The target is bacterial phosphoheptose isomerase.

Target sequence: MMDIRQFASGYISELVSLLGAFPKDRFEDIVKTLLDAHEKQNNILIMGNGGSASTASHFACDINKGCSMDLDKKFKVYCLNDNVATMLALANDVSYESVFAEQMKSFYSPGDVVIGISGSGNSQNVLNAIAYANENQGITIGLSGFSGGKLASLARISLVAEIDDMQKVEDVHMIVVHMLMQALYAALHDGGRPC

Starting minibinder: MKTKLELAREWVRIGRILYERVMSGEATDEEYEANGRAGKEADKAGLSYQAARRILEILDENPDVDIDELDAKDDDELLDL

The predicted pose of the binder on its target:
Amino acid sequence: MMDIRQFASGYISELVSLLGAFPKDRFEDIVKTLLDAHEKQNNILIMGNGGSASTASHFACDINKGCSMDLDKKFKVYCLNDNVATMLALANDVSYESVFAEQMKSFYSPGDVVIGISGSGNSQNVLNAIAYANENQGITIGLSGFSGGKLASLARISLVAEIDDMQKVEDVHMIVVHMLMQALYAALHDGGRPC
Amino acid sequence: MKTKLELAREWVRIGRILYERVMSGEATDEEYEANGRAGKEADKAGLSYQAARRILEILDENPDVDIDELDAKDDDELLDL
């Protein structure tokens, strides 16, 4: 039997060390991009698979409701993995690789921001969405882990959680979306924190 | 030292090839890596992909534009043109 307390301590210690190298300059770039999208009323499209899909959905809730409370202009975040019927239809009728890029073709406008979340950086459906945005006057953001994968080479702004541990990659991505909620809220409410 | 026009021509050429290859499912690791390298070179000059494309569009619309003036502009200035 492993020592559960020692396991917990080790996990936490490694995560803290990873966060000590957090790329604050990339985070600043993302904040500025999202504030500009709000000012211009561009859409912010976000997507991922598995745990990254949950993070994308959580982000949309935090920004659309949490940050937009009491603002005259609301954020316009669309999480492309939230409509299960559409995901299943596109996966069945076209391909799983196309499920995000095909949805973008219906709602996308030049200037939109597209956030792809892929722990490996190699999820083809995310790569297709980012590639589409790059060629259609979009601003692209990639959240990845490990060594960044293909997503780090493709997205305009790339934040890489550099660790060979998918769960800790996902921890960092969740921390990023929570930090974004607080930073965007503070910027648009003259300081303070969302409740 | 490469100008923003030189960087834009190279990166946009690579990026458009990569886009077509990604959307057809045929993109190779080398094609992704070439795009990453072109992007890193452009980043040293403060040039985004979107601004790189904008430079090429401006030249298509007005071939007589002052290239040195474009090279002096930052990303925000280029995207506002």

All structures and binding outcomes here are computed predictions, not assay measurements.

## Variant 1: Y32->W

What Y32->W does, basically, is cut predicted binding sharply. In the starting design, Y32 on binder helix 2 rests against target L127, K150 and L154. With tryptophan, the binder has no reliable placement, perhaps because the larger ring fits poorly there. The starting design remains the baseline.

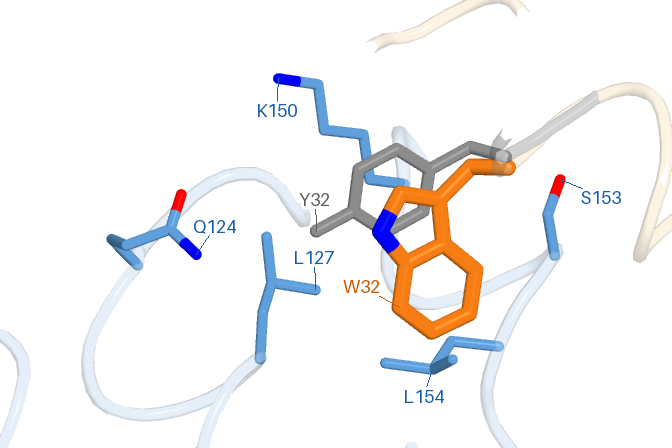
Y32->W overlaid on the baseline pose, with the old side chain gray, the new one orange, and target Q124, L127, K150, S153 and L154 blue. Dashes in these pictures mark polar contacts in a single prediction; the text goes by what most predictions agree on, which may be fewer bonds.

## Variant 2: Q50->E

The Q50->E variant's predicted affinity stays about level with the baseline. Q50, on binder helix 3, lies against target Q137 and hydrogen-bonds to R156. Glutamate only grazes target Q137 and G138, and binder D75 loses its salt bridge to R156. The contacts do not explain why these losses cost so little. The mutation is not kept.

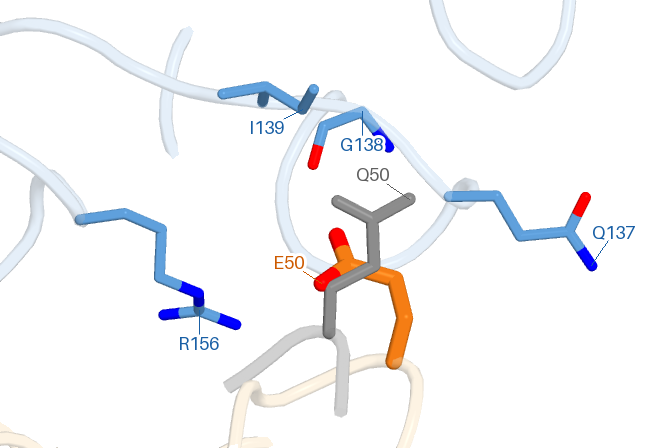
Q50->E beside target Q137, G138, I139 and R156.

## Variant 3: Y19->L

Y19->L in the binder is expected to lower affinity greatly. The helix 1 tyrosine covers A131, Y132 and E135 on a target helix, while leucine yields no dependable complex. A shorter, branched side chain probably cannot replace that broad ring. Y19 stays.

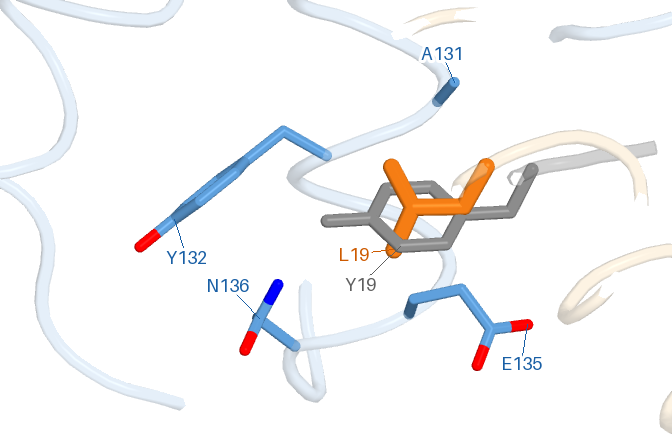
Y19->L beside target A131, Y132, E135 and N136.

## Variant 4: V22->Y/M23->Q

V22->Y/M23->Q reduces modelled binding severely. Both original helix 1 residues sit against target N128, and V22 also meets A131. The variant finds no convincing binding position. Crowding by tyrosine or loss of methionine's nonpolar contact could be responsible, but the effects cannot be separated. Both mutations are dropped.

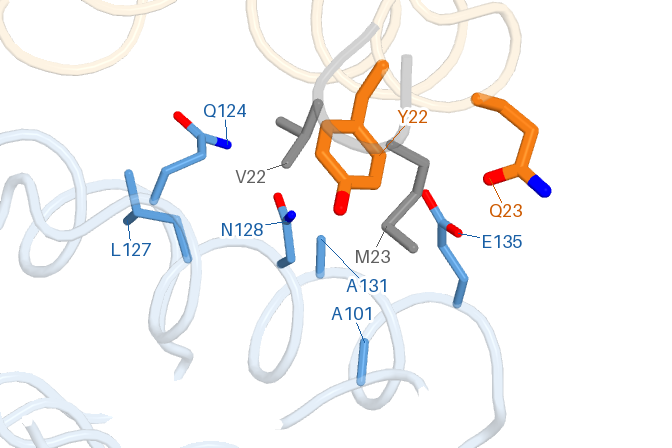
V22->Y/M23->Q near target Q124, L127, N128 and A131.

## Variant 5: Y19->R/Y32->R

The Y19->R/Y32->R variant's computed affinity sinks far below the baseline. The binder gives up the rings lying on target A131, Y132 and E135 and on L127, K150 and L154, and its placement becomes uncertain. Flexible, charged arginines seem poor substitutes, though either mutation could dominate the loss. Neither is kept.

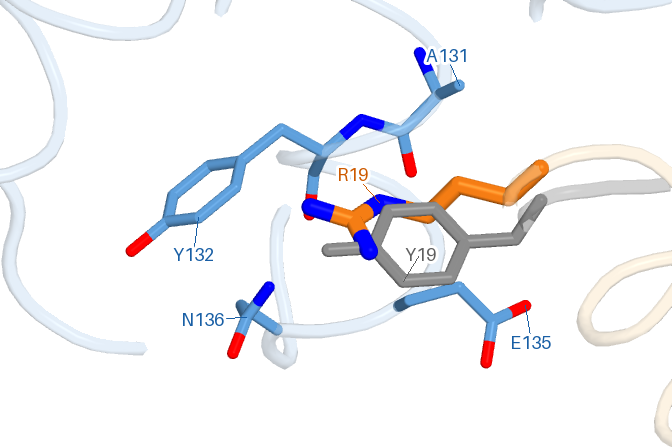
Y19->R overlaid on the baseline pose, near target A131, Y132 and E135.

## Variant 6: N35->Y

N35->Y in the binder is expected to raise affinity greatly. On helix 2, asparagine's hydrogen bond to the target S153 backbone gives way to a ring resting on S153 and L154. Covering that leucine plausibly outweighs the lost bond. Binder Q50 also moves its hydrogen bond from target R156 to N134, and now leans against R156. This becomes the baseline.

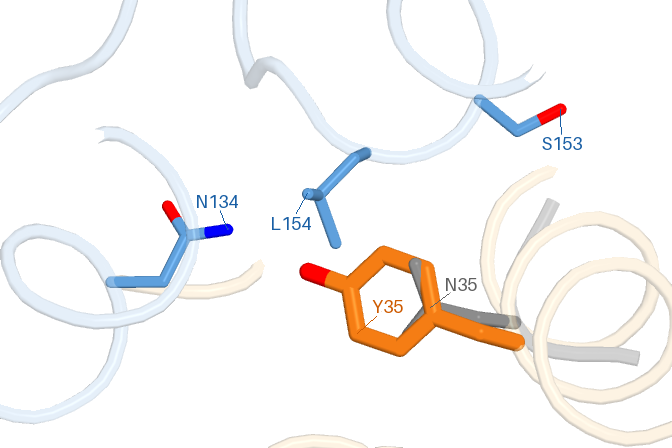
N35->Y beside target N134, S153 and L154.

## Variant 7: G36->A

What G36->A does is boost predicted binding. Either residue only brushes target S153, so the contacts do not explain the gain. Alanine favors helices more than glycine does and may steady binder helix 2, which carries Y32 and Y35. The mutation joins the baseline.

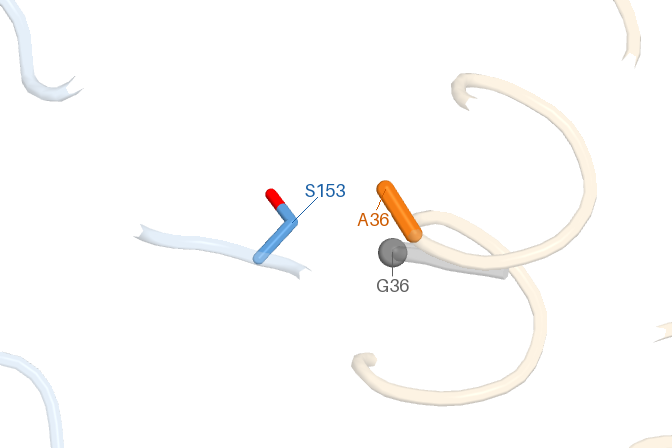
G36->A beside target S153.

## Variant 8: W11->F/E57->N

The W11->F/E57->N variant's predicted affinity rises above the baseline. Position 11, on binder helix 1, makes no lasting target contact before or after, and position 57, on helix 3, loses a faint touch with target Q137. Elsewhere, binder S48 gains a hydrogen bond to target R156, while helix 5 residues D76 and D80 form salt bridges with target R156 and K40, respectively. The benefit looks indirect and cannot be assigned to either mutation. Both are carried forward.

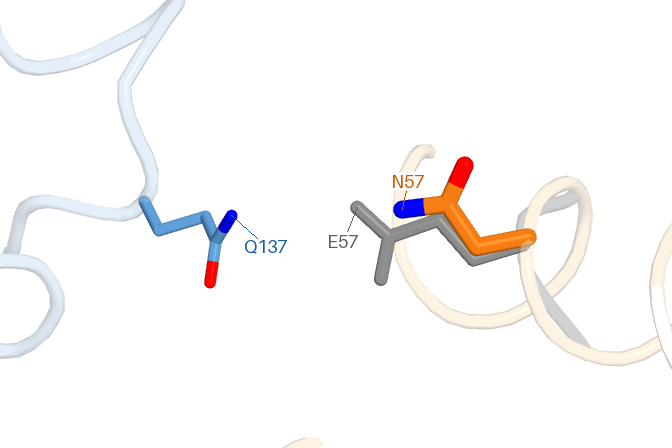
E57->N beside target Q137.

## Variant 9: Y19->F/Q50->D

Y19->F/Q50->D is expected to weaken binding substantially. Binder F19 keeps target A131 and E135 but trades Y132 for N134 and L154, while binder V22 and M23 leave target N128. D50 forms a salt bridge with target R156 but lacks glutamine's hydrogen bonds to N134 and the G138 backbone. This variant alone cannot apportion the loss, and the baseline stands.

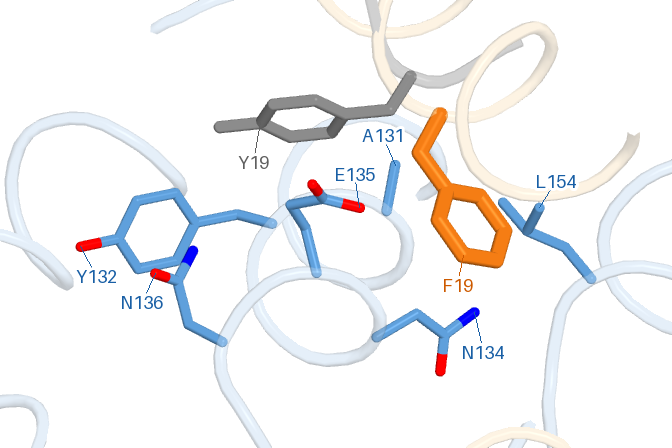
Y19->F among target A131, Y132, N134, E135 and L154.

## Variant 10: Y35->D

Y35->D basically causes a steep drop in modelled binding. The binder loses the ring covering target L154, and no trustworthy complex emerges. A short, charged side chain is probably ill suited to this nonpolar spot. Y35 is retained.

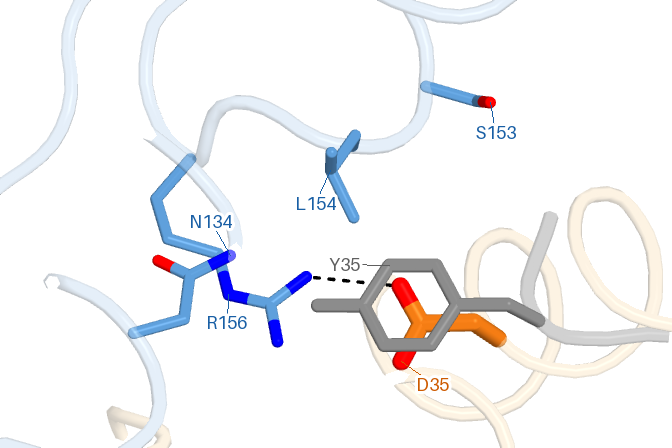
Y35->D near target N134, S153, L154 and R156.

## Variant 11: Y32->R

The Y32->R variant's predicted affinity falls far below the baseline. Binder Y32 now hydrogen-bonds to target Q124 and lies against L127 and K150, whereas arginine leaves the binding position unresolved. It lacks the aromatic ring and may be repelled by K150. Together with the tryptophan result, this suggests a site fitted closely to tyrosine, which stays.

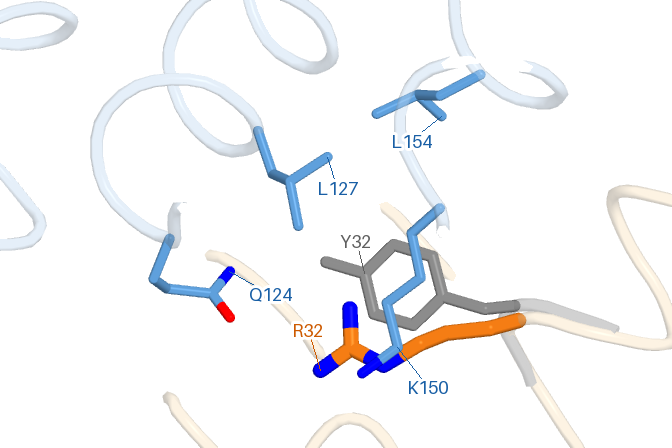
Y32->R overlaid on the baseline pose, near target Q124, L127, K150 and L154.

## Variant 12: S48->Q

S48->Q in the binder is expected to lower affinity. The loop serine nestles against target R156 and hydrogen-bonds to it, while glutamine makes only glancing contact. Binder Q50 also loses its packing against R156, and D75 its salt bridge. The longer side chain may disturb the arrangement around this arginine. S48 is retained.

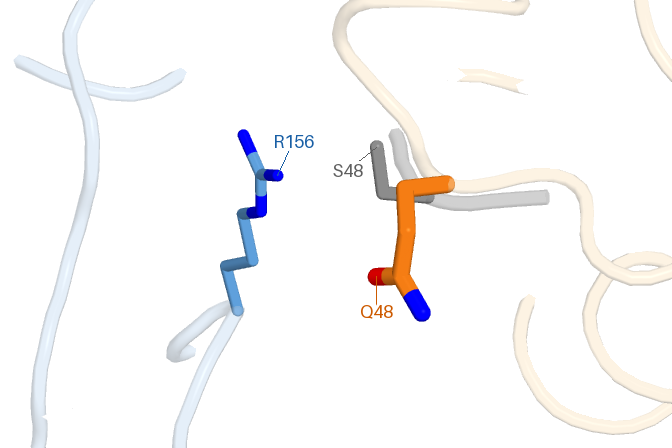
S48->Q beside target R156.

## Variant 13: Y49->G

What Y49->G does is reduce computed binding heavily. On binder helix 3, Y49 lies over target N134 and E135 and hydrogen-bonds to E135. Glycine merely skims target R156. The binder shifts, breaking the salt bridge from its D29 to target K150 and taking its Y32 away from Q124 and L127. The ring therefore seems to help set the whole binder's position. The mutation is discarded.

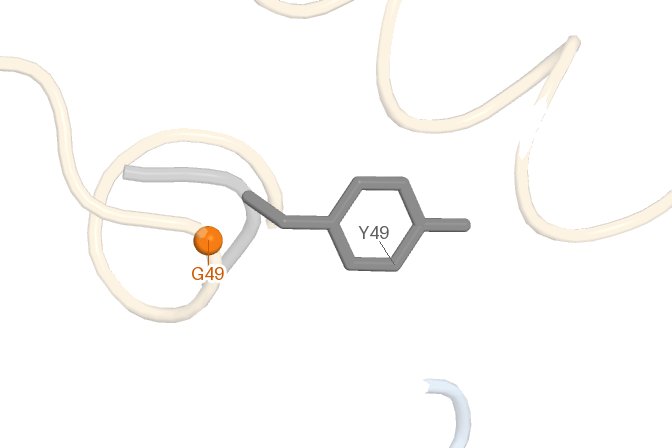
Y49->G, with the baseline binder overlaid on the new pose.

## Variant 14: Y35->N/D80->K

The Y35->N/D80->K variant's modelled affinity drops far below the baseline. Binder N35 scarcely reaches target L154, and K80 cannot keep the salt bridge to the like-charged target K40. Binder S48 and D76 also lose their bonds to target R156. Variant 6 suggests that removing the tyrosine matters, but the share due to D80->K is unknown. Neither is kept.

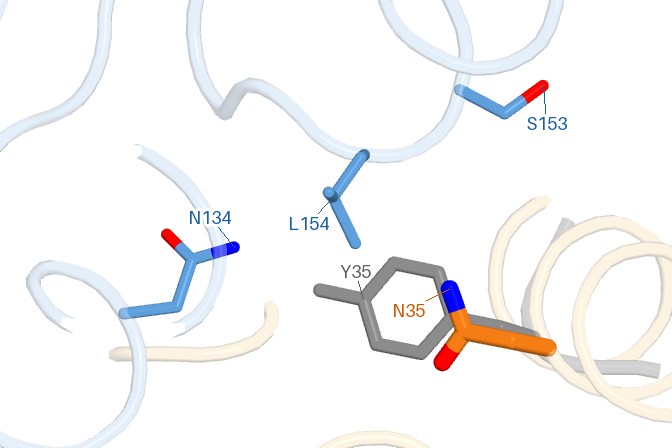
Y35->N beside target N134, S153 and L154.

## Variant 15: Q50->D

Q50->D alone is expected to lower affinity sharply. The binder loses its hydrogen bonds from this position to target N134 and the G138 backbone, leaving only light contact with Q137 and R156. Binder S48 and D76 also disengage from R156. Since glutamate is tolerated on the earlier baseline, shorter reach is a likelier cause than charge alone. This mutation could also account for the drop in variant 9. Q50 stays.

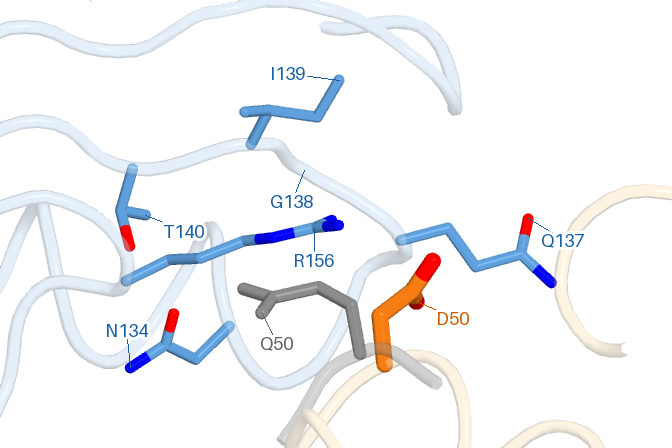
Q50->D near target N134, Q137, G138 and R156.

## Variant 16: M23->N

What M23->N does, basically, is reduce predicted binding. Methionine on binder helix 1 rests against target N128, while asparagine makes no persistent contact, probably because it is shorter and more polar. The baseline is unchanged.

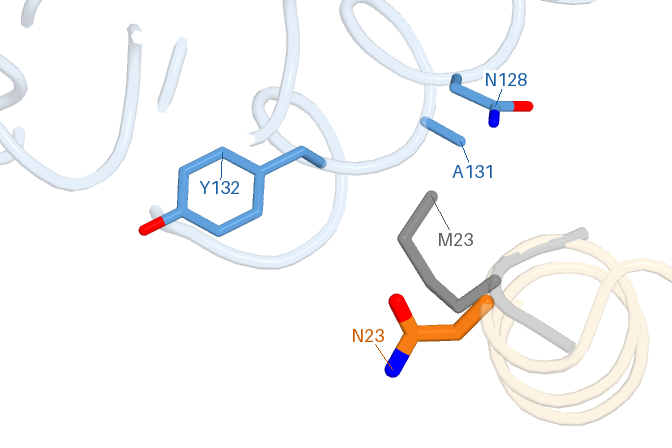
M23->N near target N128, A131 and Y132.

## The resulting design

The best design is variant 8, which carries W11->F/N35->Y/G36->A/E57->N. It is predicted to bind far better than the start, with a confidently modelled interface.

Final sequence: MKTKLELAREFVRIGRILYERVMSGEATDEEYEAYARAGKEADKAGLSYQAARRILNILDENPDVDIDELDAKDDDELLDL

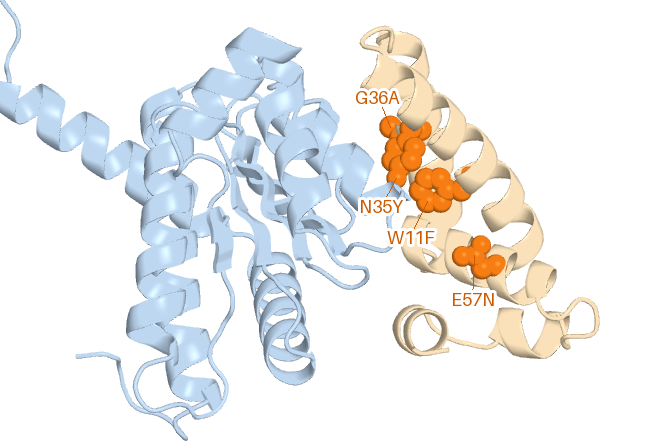
The final complex, with the target pale blue, the binder pale orange and the side chains that differ from the start as orange spheres.

## What this target wants

The predictions favor tyrosines at binder positions 19, 32, 35 and 49, laid against the target's helices. Y19 covers target A131, Y132 and E135, and Y32 meets Q124, L127 and K150. Y35, the largest gain, covers target L154, and Y49 engages N134 and E135. Nonpolar V22 and M23 extend this surface to target N128.

Around the rings, the favored contacts are polar. A small serine at binder position 48 and a side chain of glutamine's length at 50 suit the region around target R156. Binder R16 and R53 pair with target E135, D29 with K150, D75 and D76 with R156, and D80 with K40, although none of these charges is tested alone. Alanine at 36 and the F11/N57 pair appear to help indirectly.

The predictions disfavor leucine at 19, tryptophan or arginine at 32, short polar residues at 23 or 35, glutamine at 48, glycine at 49 and aspartate at 50.